Researcher: The target is an archaeal formylmethanofuran dehydrogenase subunit E domain-containing protein: MSVKMKSIDINELNIDELIEKGIAFHGHLGPFLVVGIKMGIIALKELNSSGYSDMSVLVETGTTPPISCLTDGIQVSTGCTLGKGNIKVITNKKPKAVFTREGKTLAIELKSEILRKIQKSGAVEESAGRIAKMTDEELFNAKVIFNSKREEEGE

The starting binder is a nanobody, numbered sequentially along its chain: EVQLQASGGGLVQAGGSLRLSCAASGSSFTPIIMAWYRQSPGKERELVAKSIFGRIKYADSVKGRFTISNDAAKNTVDLQMNSLKPEDTAVYYCNALVSTSGTGGRRTYNVWGQGTQVTVSS

Computed backbone of the complex, before any changes:
């Protein structure tokens, strides 16, 4: 007997609503929370995932704040969770996460210049606001690093 | 600690305009979300307009008629209400989610202002 899982409609994603949920879950607003939320949004769209159980994530931050806080952002935006076993964290000290669905793997890493700007800033809420307003192309190196050539129709 | 002061309410004829203002005060705080809510008699308080990092959301019932705007220098958020209707009659409340600095860490919490009455006569 299977459990019916909720589904994320990628056409109805709202970053502001996700940030609010992120603050409630994480306990405060910081730039890495927003980074993680945006990584998850990119992954849902690029992998055409319904989230929750329909994707897996490997986060390379380790568990030491502040950089590790992006893990919470990913959980909030994608519904991948430690409890479901479809998000894992390894200690590699990189602001990077790897997303996998149906033989397609997407790597997303925060650009070094953006990481440096965040680390120099003492105003974490203002830094988070800046990150929320920036484009994905300004923030991230994102690359499909494996695709098993599943039968994909041109759609 | 952080306090919100709402002003600008009053009586206006249908089709008229009013401007509400909300000023935030306190030491060492950062507003994260600033919003206007309203409550009519016998109804639950509802969102009117919300600003997060300058991104704005309006309730469907006020889109095109109301405009929220921020003044970061004054820590104010205003609500310009045009083409007012009798159904806009309500007590309007300012709300903010704020972060404050403190020994040992930041505190994040919601603050509500006192309501200001808006009455739209037909």
């Amino acid at each position: 007997m299977s459990v019916k899982m909720k589904s994320i409609d990628i056409n109805e994603l709202n970053i502001d609503e996700l940030i609010e949920k992120g603050i409630a879950f994480h306990g405060h607003l910081g730039p890495f929370l927003v980074v993680g939320i945006k990584m998850g949004i990119i992954a849902l769209k690029e992998l055409n995932s319904s989230g929750y159980s329909d994707m897996s994530v490997l986060v390379e931050t380790g568990t030491t704040p502040p950089i590790s806080c992006l893990t919470d952002g990913i959980q909030v935006s994608t519904g991948c969770t430690l409890g479901k076993g479809n998000i894992k964290v390894i200690t590699n000290k990189k602001p990077k996460a790897v997303f996998t669905r149906e033989g397609k793997t997407l790597a997303i890493e925060l650009k070094s210049e953006i990481l440096r700007k965040i680390q120099k800033s003492g105003a974490v809420e203002e830094s988070a606001g800046r990150i929320a307003k920036m484009t994905d192309e300004e923030l991230f190196n994102a690359k499909v690093i494996f695709n098993s050539k599943r039968e994909e129709e041109g759609e | 600690e952080v306090q919100l002061q709402a002003s600008g309410g009053g009586l206006v004829q249908a089709g008229g305009s009013l401007r509400l203002s909300c000023a935030a005060s306190g030491s060492s705080f950062t507003p994260i979300i600033m919003a206007w809510y309203r409550q009519s008699p016998g109804k639950e308080r509802e969102l009117v307009a919300k600003s997060i990092f300058g991104r704005i959301k309006y309730a469907d019932s006020v889109k095109g008629r109301f405009t929220i705007s921020n003044d970061a220098a004054k820590n104010t958020v205003d609500l310009q209400m045009n083409s007012l209707k009798p159904e806009d009659t309500a007590v309007y409340y300012c709300n903010a989610l704020v972060s404050t600095s403190g020994t040992g860490g930041r505190r994040t919490y919601n603050v509500w202002g006192q309501g200001t009455q808006v009455t739209v006569s037909s």

Where does it sit?

Modeller: On the target's helical stretches I15 to I23 and V124 to K133, and the loop from G27 to L29. The site combines acidic side chains with hydrophobic patches. All structures and binding effects here are computed, not measured, and may be mistaken.

Researcher: The binder's R55, in CDR2, lies against the target's D16 and forms a salt bridge with it. Would R55H strengthen the grip?

Modeller: No, the predicted grip is far weaker, and the mutant has no reliable placement. Histidine is shorter and mostly uncharged, so it probably cannot keep that bridge.

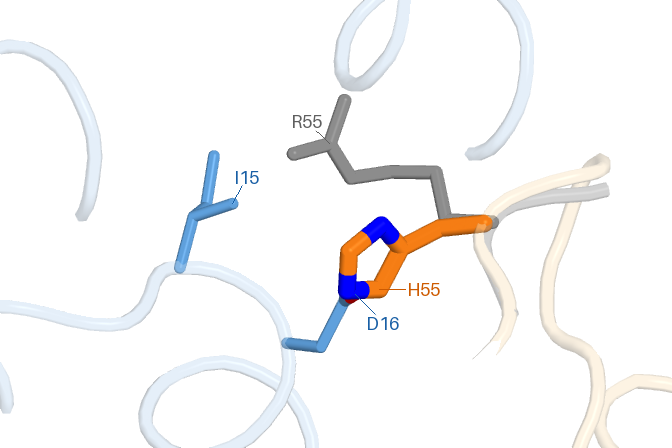
R55H overlaid on the earlier pose near I15 and D16, with the old side chain gray, the new one orange and target residues blue. Each close-up shows one of several predicted models, with close polar atoms joined by dashes; the discussion ignores those that don't recur across predictions.

Researcher: The binder's I33, in CDR1, touches the target's E20. True or false: I33V changes binding very little.

Modeller: True, predicted binding is about the same. The shorter valine makes no steady target contact, suggesting that this one contributes little. The starting design remains the running best.

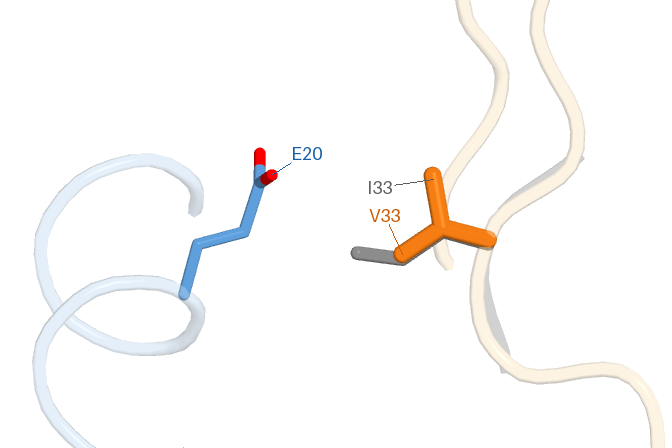
I33V beside the target's E20.

Researcher: In CDR2, F53 rests on the target's L29, G129 and A132, and its backbone hydrogen-bonds to K133. Would ordering F53E give me a better binder?

Modeller: No, a much worse one is predicted, with no dependable pose. Replacing the ring with a carboxylate likely puts charge on a nonpolar patch, where shedding water is costly.

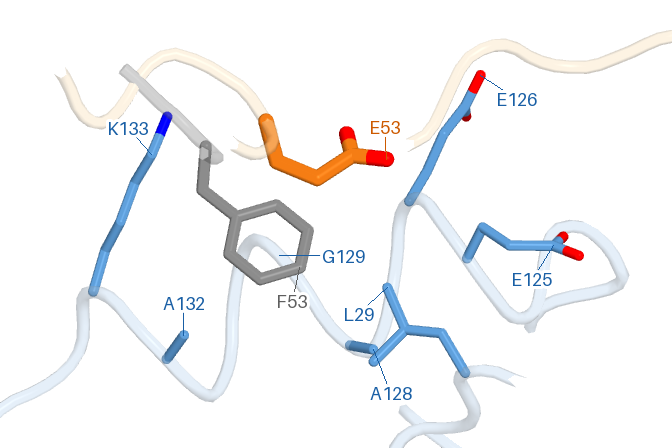
F53E with the target's L29, G129, A132 and K133.

Researcher: I'm considering R106L. This CDR3 arginine leans on the target's E125 and forms a salt bridge with it. Is the mutant better or worse than the running best?

Modeller: Far worse in the prediction, and its position is uncertain. Leucine lacks arginine's reach and positive charge, both plausibly useful beside an acidic surface.

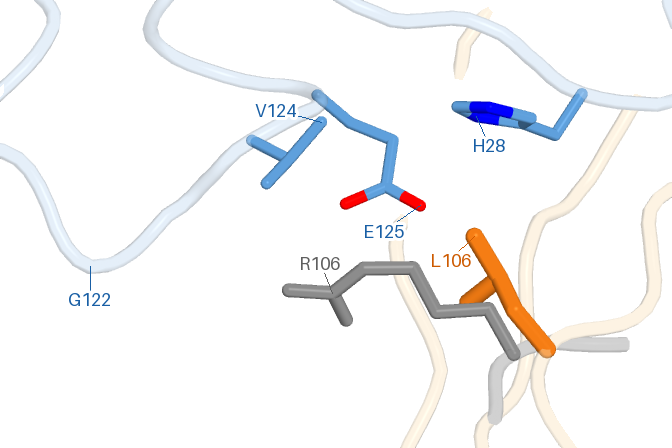
R106L with the target's H28, V124 and E125.

Researcher: The binder's I32 touches the target's L29 and E125, I52 touches D16, and Y109 has no steady contact. Describe how I32A/I52T/Y109E binds.

Modeller: It is expected to bind far more weakly, without a clear pose. Shrinking both isoleucines may cost packing, and the added glutamate may repel the acidic site, but the effects cannot be separated.

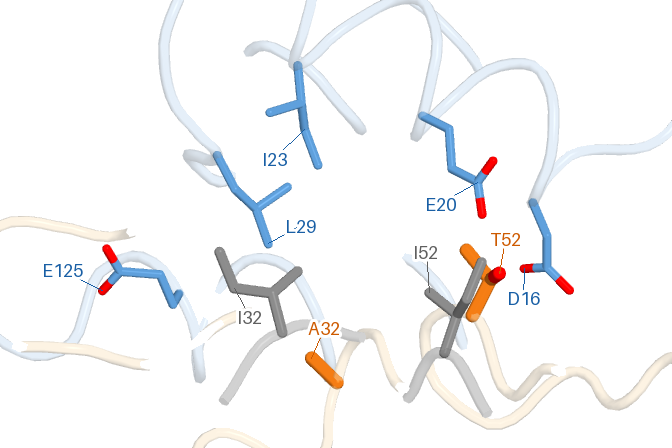
I32A and I52T overlaid on the earlier pose near the target's D16, L29 and E125.

Researcher: L97, in CDR3, sits against the target's I23. Would L97R tighten the grip?

Modeller: No, modelled binding weakens sharply and no trustworthy pose emerges. A long, charged side chain probably suits this hydrophobic contact poorly, however acidic the wider site is.

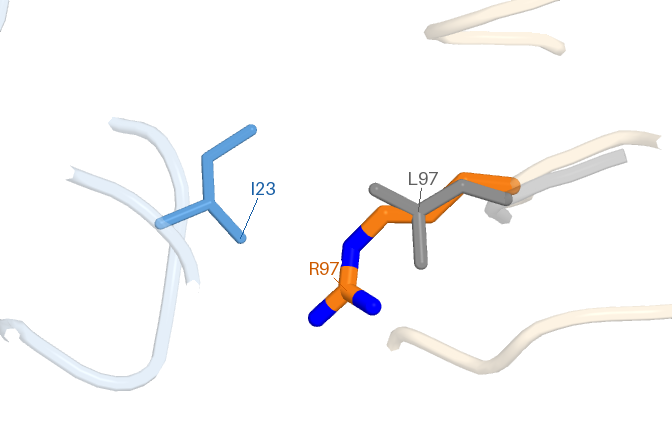
L97R beside the target's I23.

Researcher: Also in CDR3, S99 touches and hydrogen-bonds to the target's E125. True or false: S99Y makes little difference.

Modeller: False; predicted binding deteriorates greatly, leaving the placement unresolved. Tyrosine keeps a hydroxyl, but its rigid ring may crowd the space and hold that group out of position.

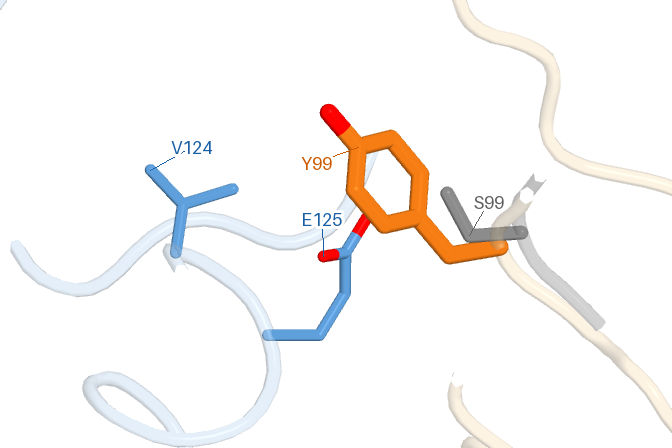
S99Y overlaid on the earlier pose near the target's V124 and E125.

Researcher: The binder's K50 forms a salt bridge with the target's E20, while F53 and L97 cover the hydrophobic patches. Would K50R/F53G/L97N be a better binder to order?

Modeller: No, it is computed to be much worse, with no convincing arrangement. Arginine preserves the charge, so I suspect the loss of the ring and the leucine, though no edit is isolated.

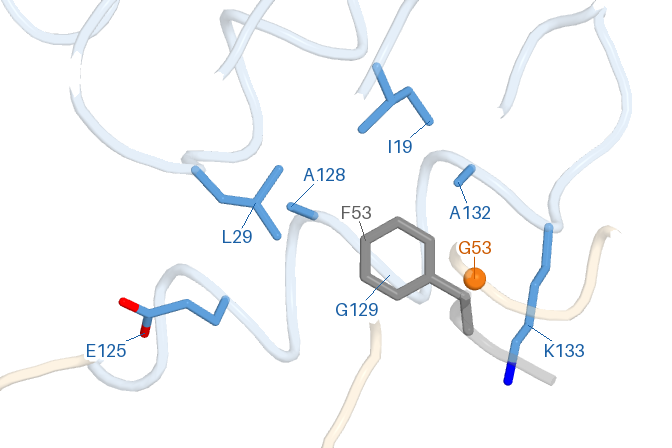
F53G overlaid on the earlier pose near the target's L29, G129 and A132.

Researcher: What about S99Q, replacing the serine that bonds to the target's E125? Better or worse than the running best?

Modeller: Better; predicted binding improves, and this becomes the running best. Q99 keeps the contact and hydrogen bond with E125, and now also touches the target's L29 and hydrogen-bonds to its backbone. A flexible arm ending in an amide seems able to link helix and loop. Elsewhere, the binder's R106 gains contact with the target's H28 but loses its E125 salt bridge, and I32 loses touch with E125.

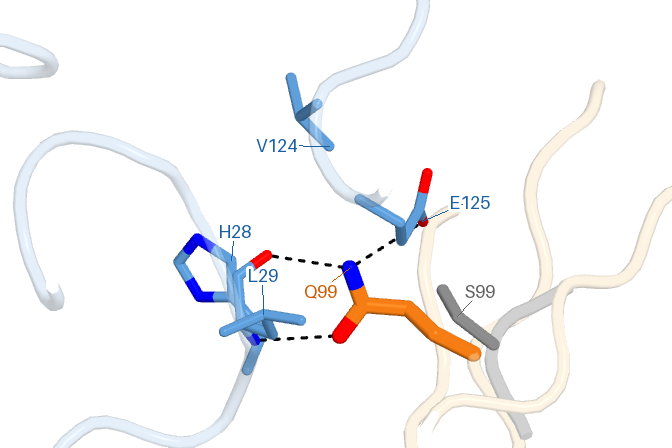
S99Q with the target's H28, L29 and E125.

Researcher: With Q99 bonding to the target's L29 and E125, and L97 against its I23, how does L97D/Q99T bind?

Modeller: Far more weakly, by prediction, and without a settled pose. Aspartate brings charge to a nonpolar contact, and threonine is probably too short to span glutamine's partners. Either could be responsible.

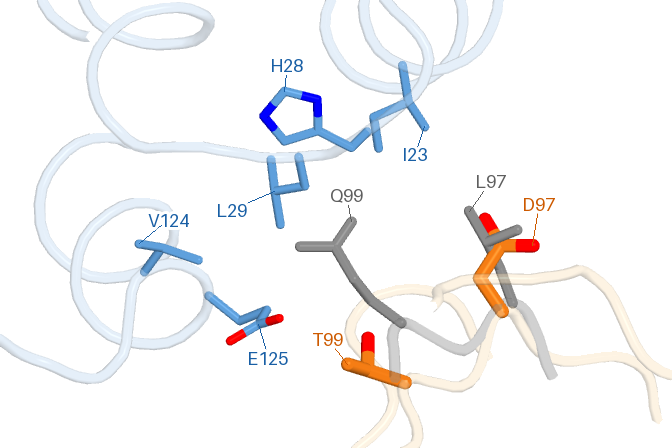
L97D and Q99T overlaid on the earlier pose near the target's I23, L29 and E125.

Researcher: Would I33Y/Q99Y strengthen the grip? It puts rings where the binder touches the target's E20 and where it links L29 to E125.

Modeller: No, the expected grip is much weaker, and the pose is unreliable. That echoes S99Y, so tyrosine at 99 may be explanation enough; I33Y cannot be judged separately.

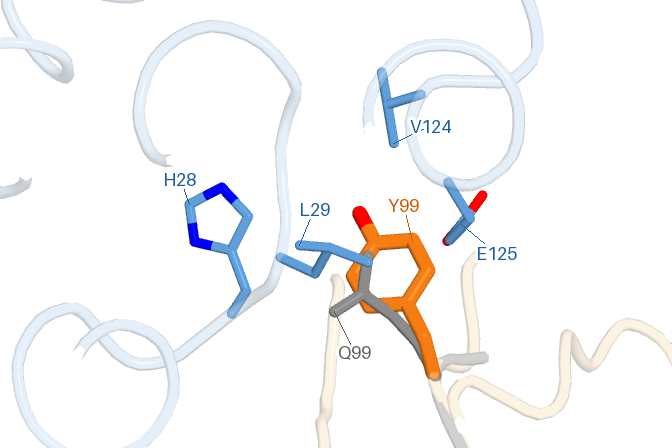
Q99Y overlaid on the earlier pose near the target's H28, L29 and E125.

Researcher: The binder's T30 touches the target's E125, F53 now also reaches I19 and A128, and Q99 holds L29 and E125. True or false: T30S/F53Y/Q99E barely changes binding.

Modeller: False; modelled binding falls steeply, with no credible placement. Glutamate at 99 cannot donate hydrogen bonds as the amide does, and may repel E125. Tyrosine's hydroxyl might also disturb the nonpolar patch, but the edits are confounded.

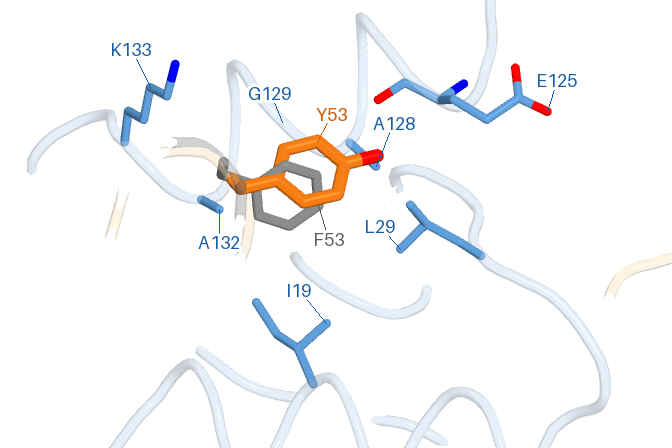
F53Y overlaid on the earlier pose near the target's I19, L29, G129 and A132.

Researcher: T30 meets the target's E125, and T108, in CDR3, meets its H28. Would ordering T30S/T108S give me a better binder?

Modeller: Yes, a better one is predicted, and both edits carry forward. S30 still touches E125. S108 exchanges the H28 contact for a backbone-to-backbone hydrogen bond with the target's G27, and Q99 now touches H28. Losing threonine's methyl may let CDR3 settle against the loop, though neither edit can be credited alone.

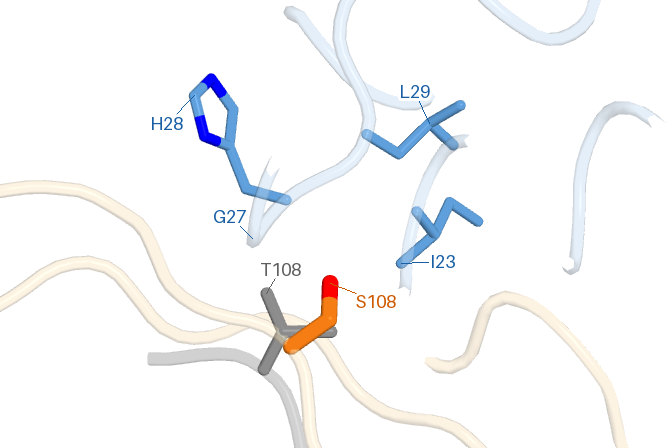
T108S with the target's G27, H28 and L29.

Researcher: I'm weighing K50H/R55Y/R107L. The binder's K50 and R55 pair with the target's E20 and D16, while R107 just grazes G27 and H28. Better or worse?

Modeller: Much worse, as computed, and the model cannot place it with confidence. Stripping positive charge from a binder facing acidic residues is the likely cause, consistent with R55H.

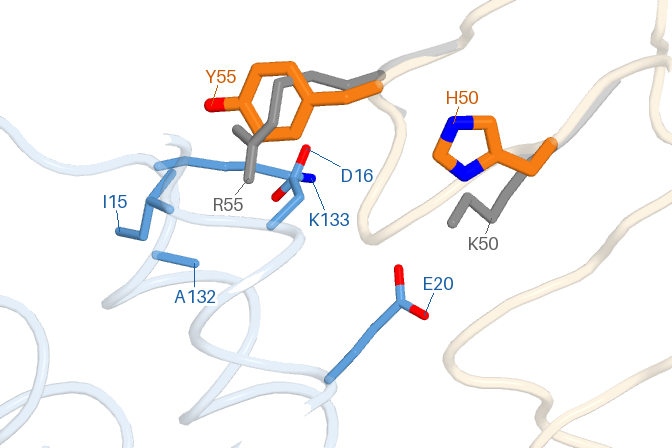
K50H and R55Y overlaid on the earlier pose near the target's D16 and E20.

Researcher: S30 touches the target's E125, L97 its I23, and R106 now its H28 and V124. Describe how S30I/L97Y/R106G binds.

Modeller: It is predicted to bind far more weakly than the running best, with no firm pose. Glycine gives up the side chain at 106, and tyrosine may be too bulky at 97. The effect of S30I is unknown.

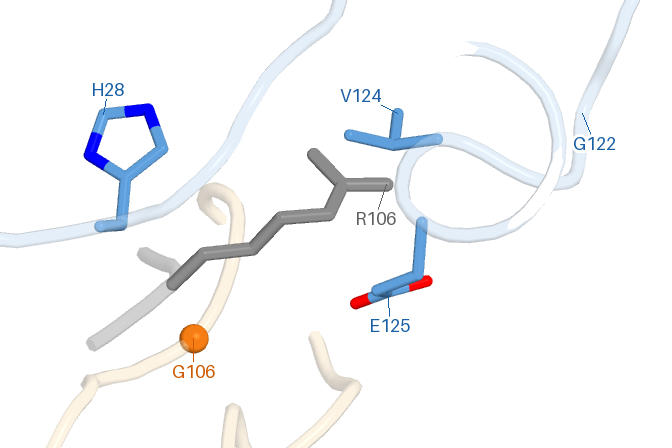
R106G overlaid on the earlier pose near the target's H28, V124 and E125.

Researcher: Would S30F/I52M/R106K strengthen the grip? At present the binder's S30 touches the target's E125, I52 its D16, and R106 its H28 and V124.

Modeller: Yes, predicted binding strengthens, and these edits are kept. F30 covers E125 and E126, while M52 extends from D16 to I19. K106 retains H28 and V124, touches E125 and restores the salt bridge there. The binder's I32 also reaches the target's I23. Broader packing and the recovered charge pair plausibly help, but their shares are unknown.

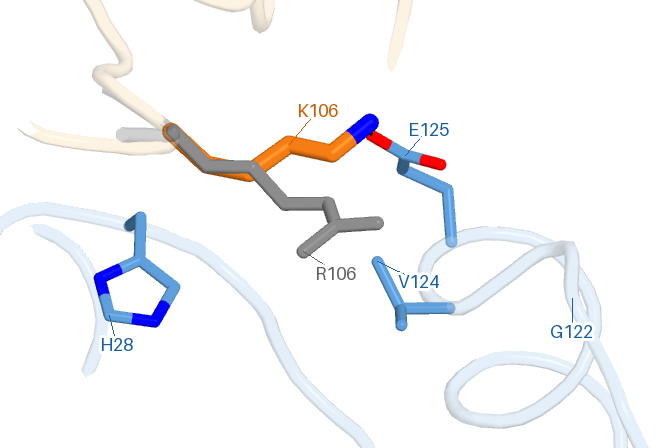
R106K with the target's H28, V124 and E125.

Researcher: Which design is best overall?

Modeller: That mutant, which is T30F/I52M/S99Q/R106K/T108S relative to the start. It is predicted to bind far better than the starting design, with a confidently modelled interface: EVQLQASGGGLVQAGGSLRLSCAASGSSFFPIIMAWYRQSPGKERELVAKSMFGRIKYADSVKGRFTISNDAAKNTVDLQMNSLKPEDTAVYYCNALVQTSGTGGKRSYNVWGQGTQVTVSS

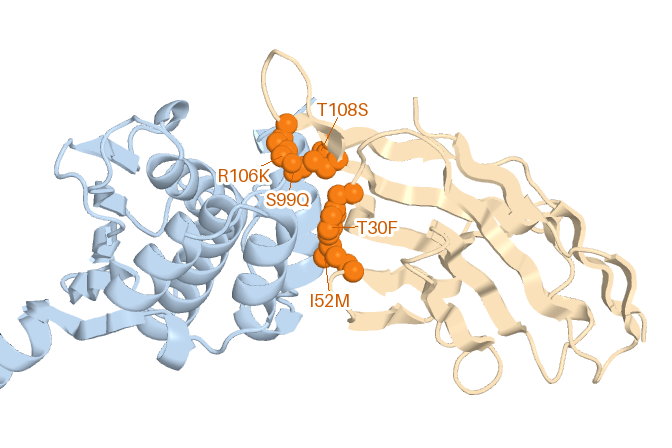
The final complex, with the target pale blue, the binder pale orange and side chains that differ from the start as orange spheres.

Researcher: So what does this target want from a binder?

Modeller: The predictions favor positive side chains facing its acidic residues: the binder's K50, R55, K57 and K106 pair with E20, D16, E17 and E125, respectively. They favor hydrophobic cover, with F53 over the target's I19, L29, G129 and A132, L97 on I23, and I32 on I23 and L29. Glutamine at 99, linking the target's L29 backbone to E125, is the only gain isolated to one edit. F30, M52 and S108 have support only in combinations, and position 33 tolerates valine.

They argue against charge at 53 or 97, tyrosine at 99, and replacing the basic side chains at 55 or 106 with neutral ones.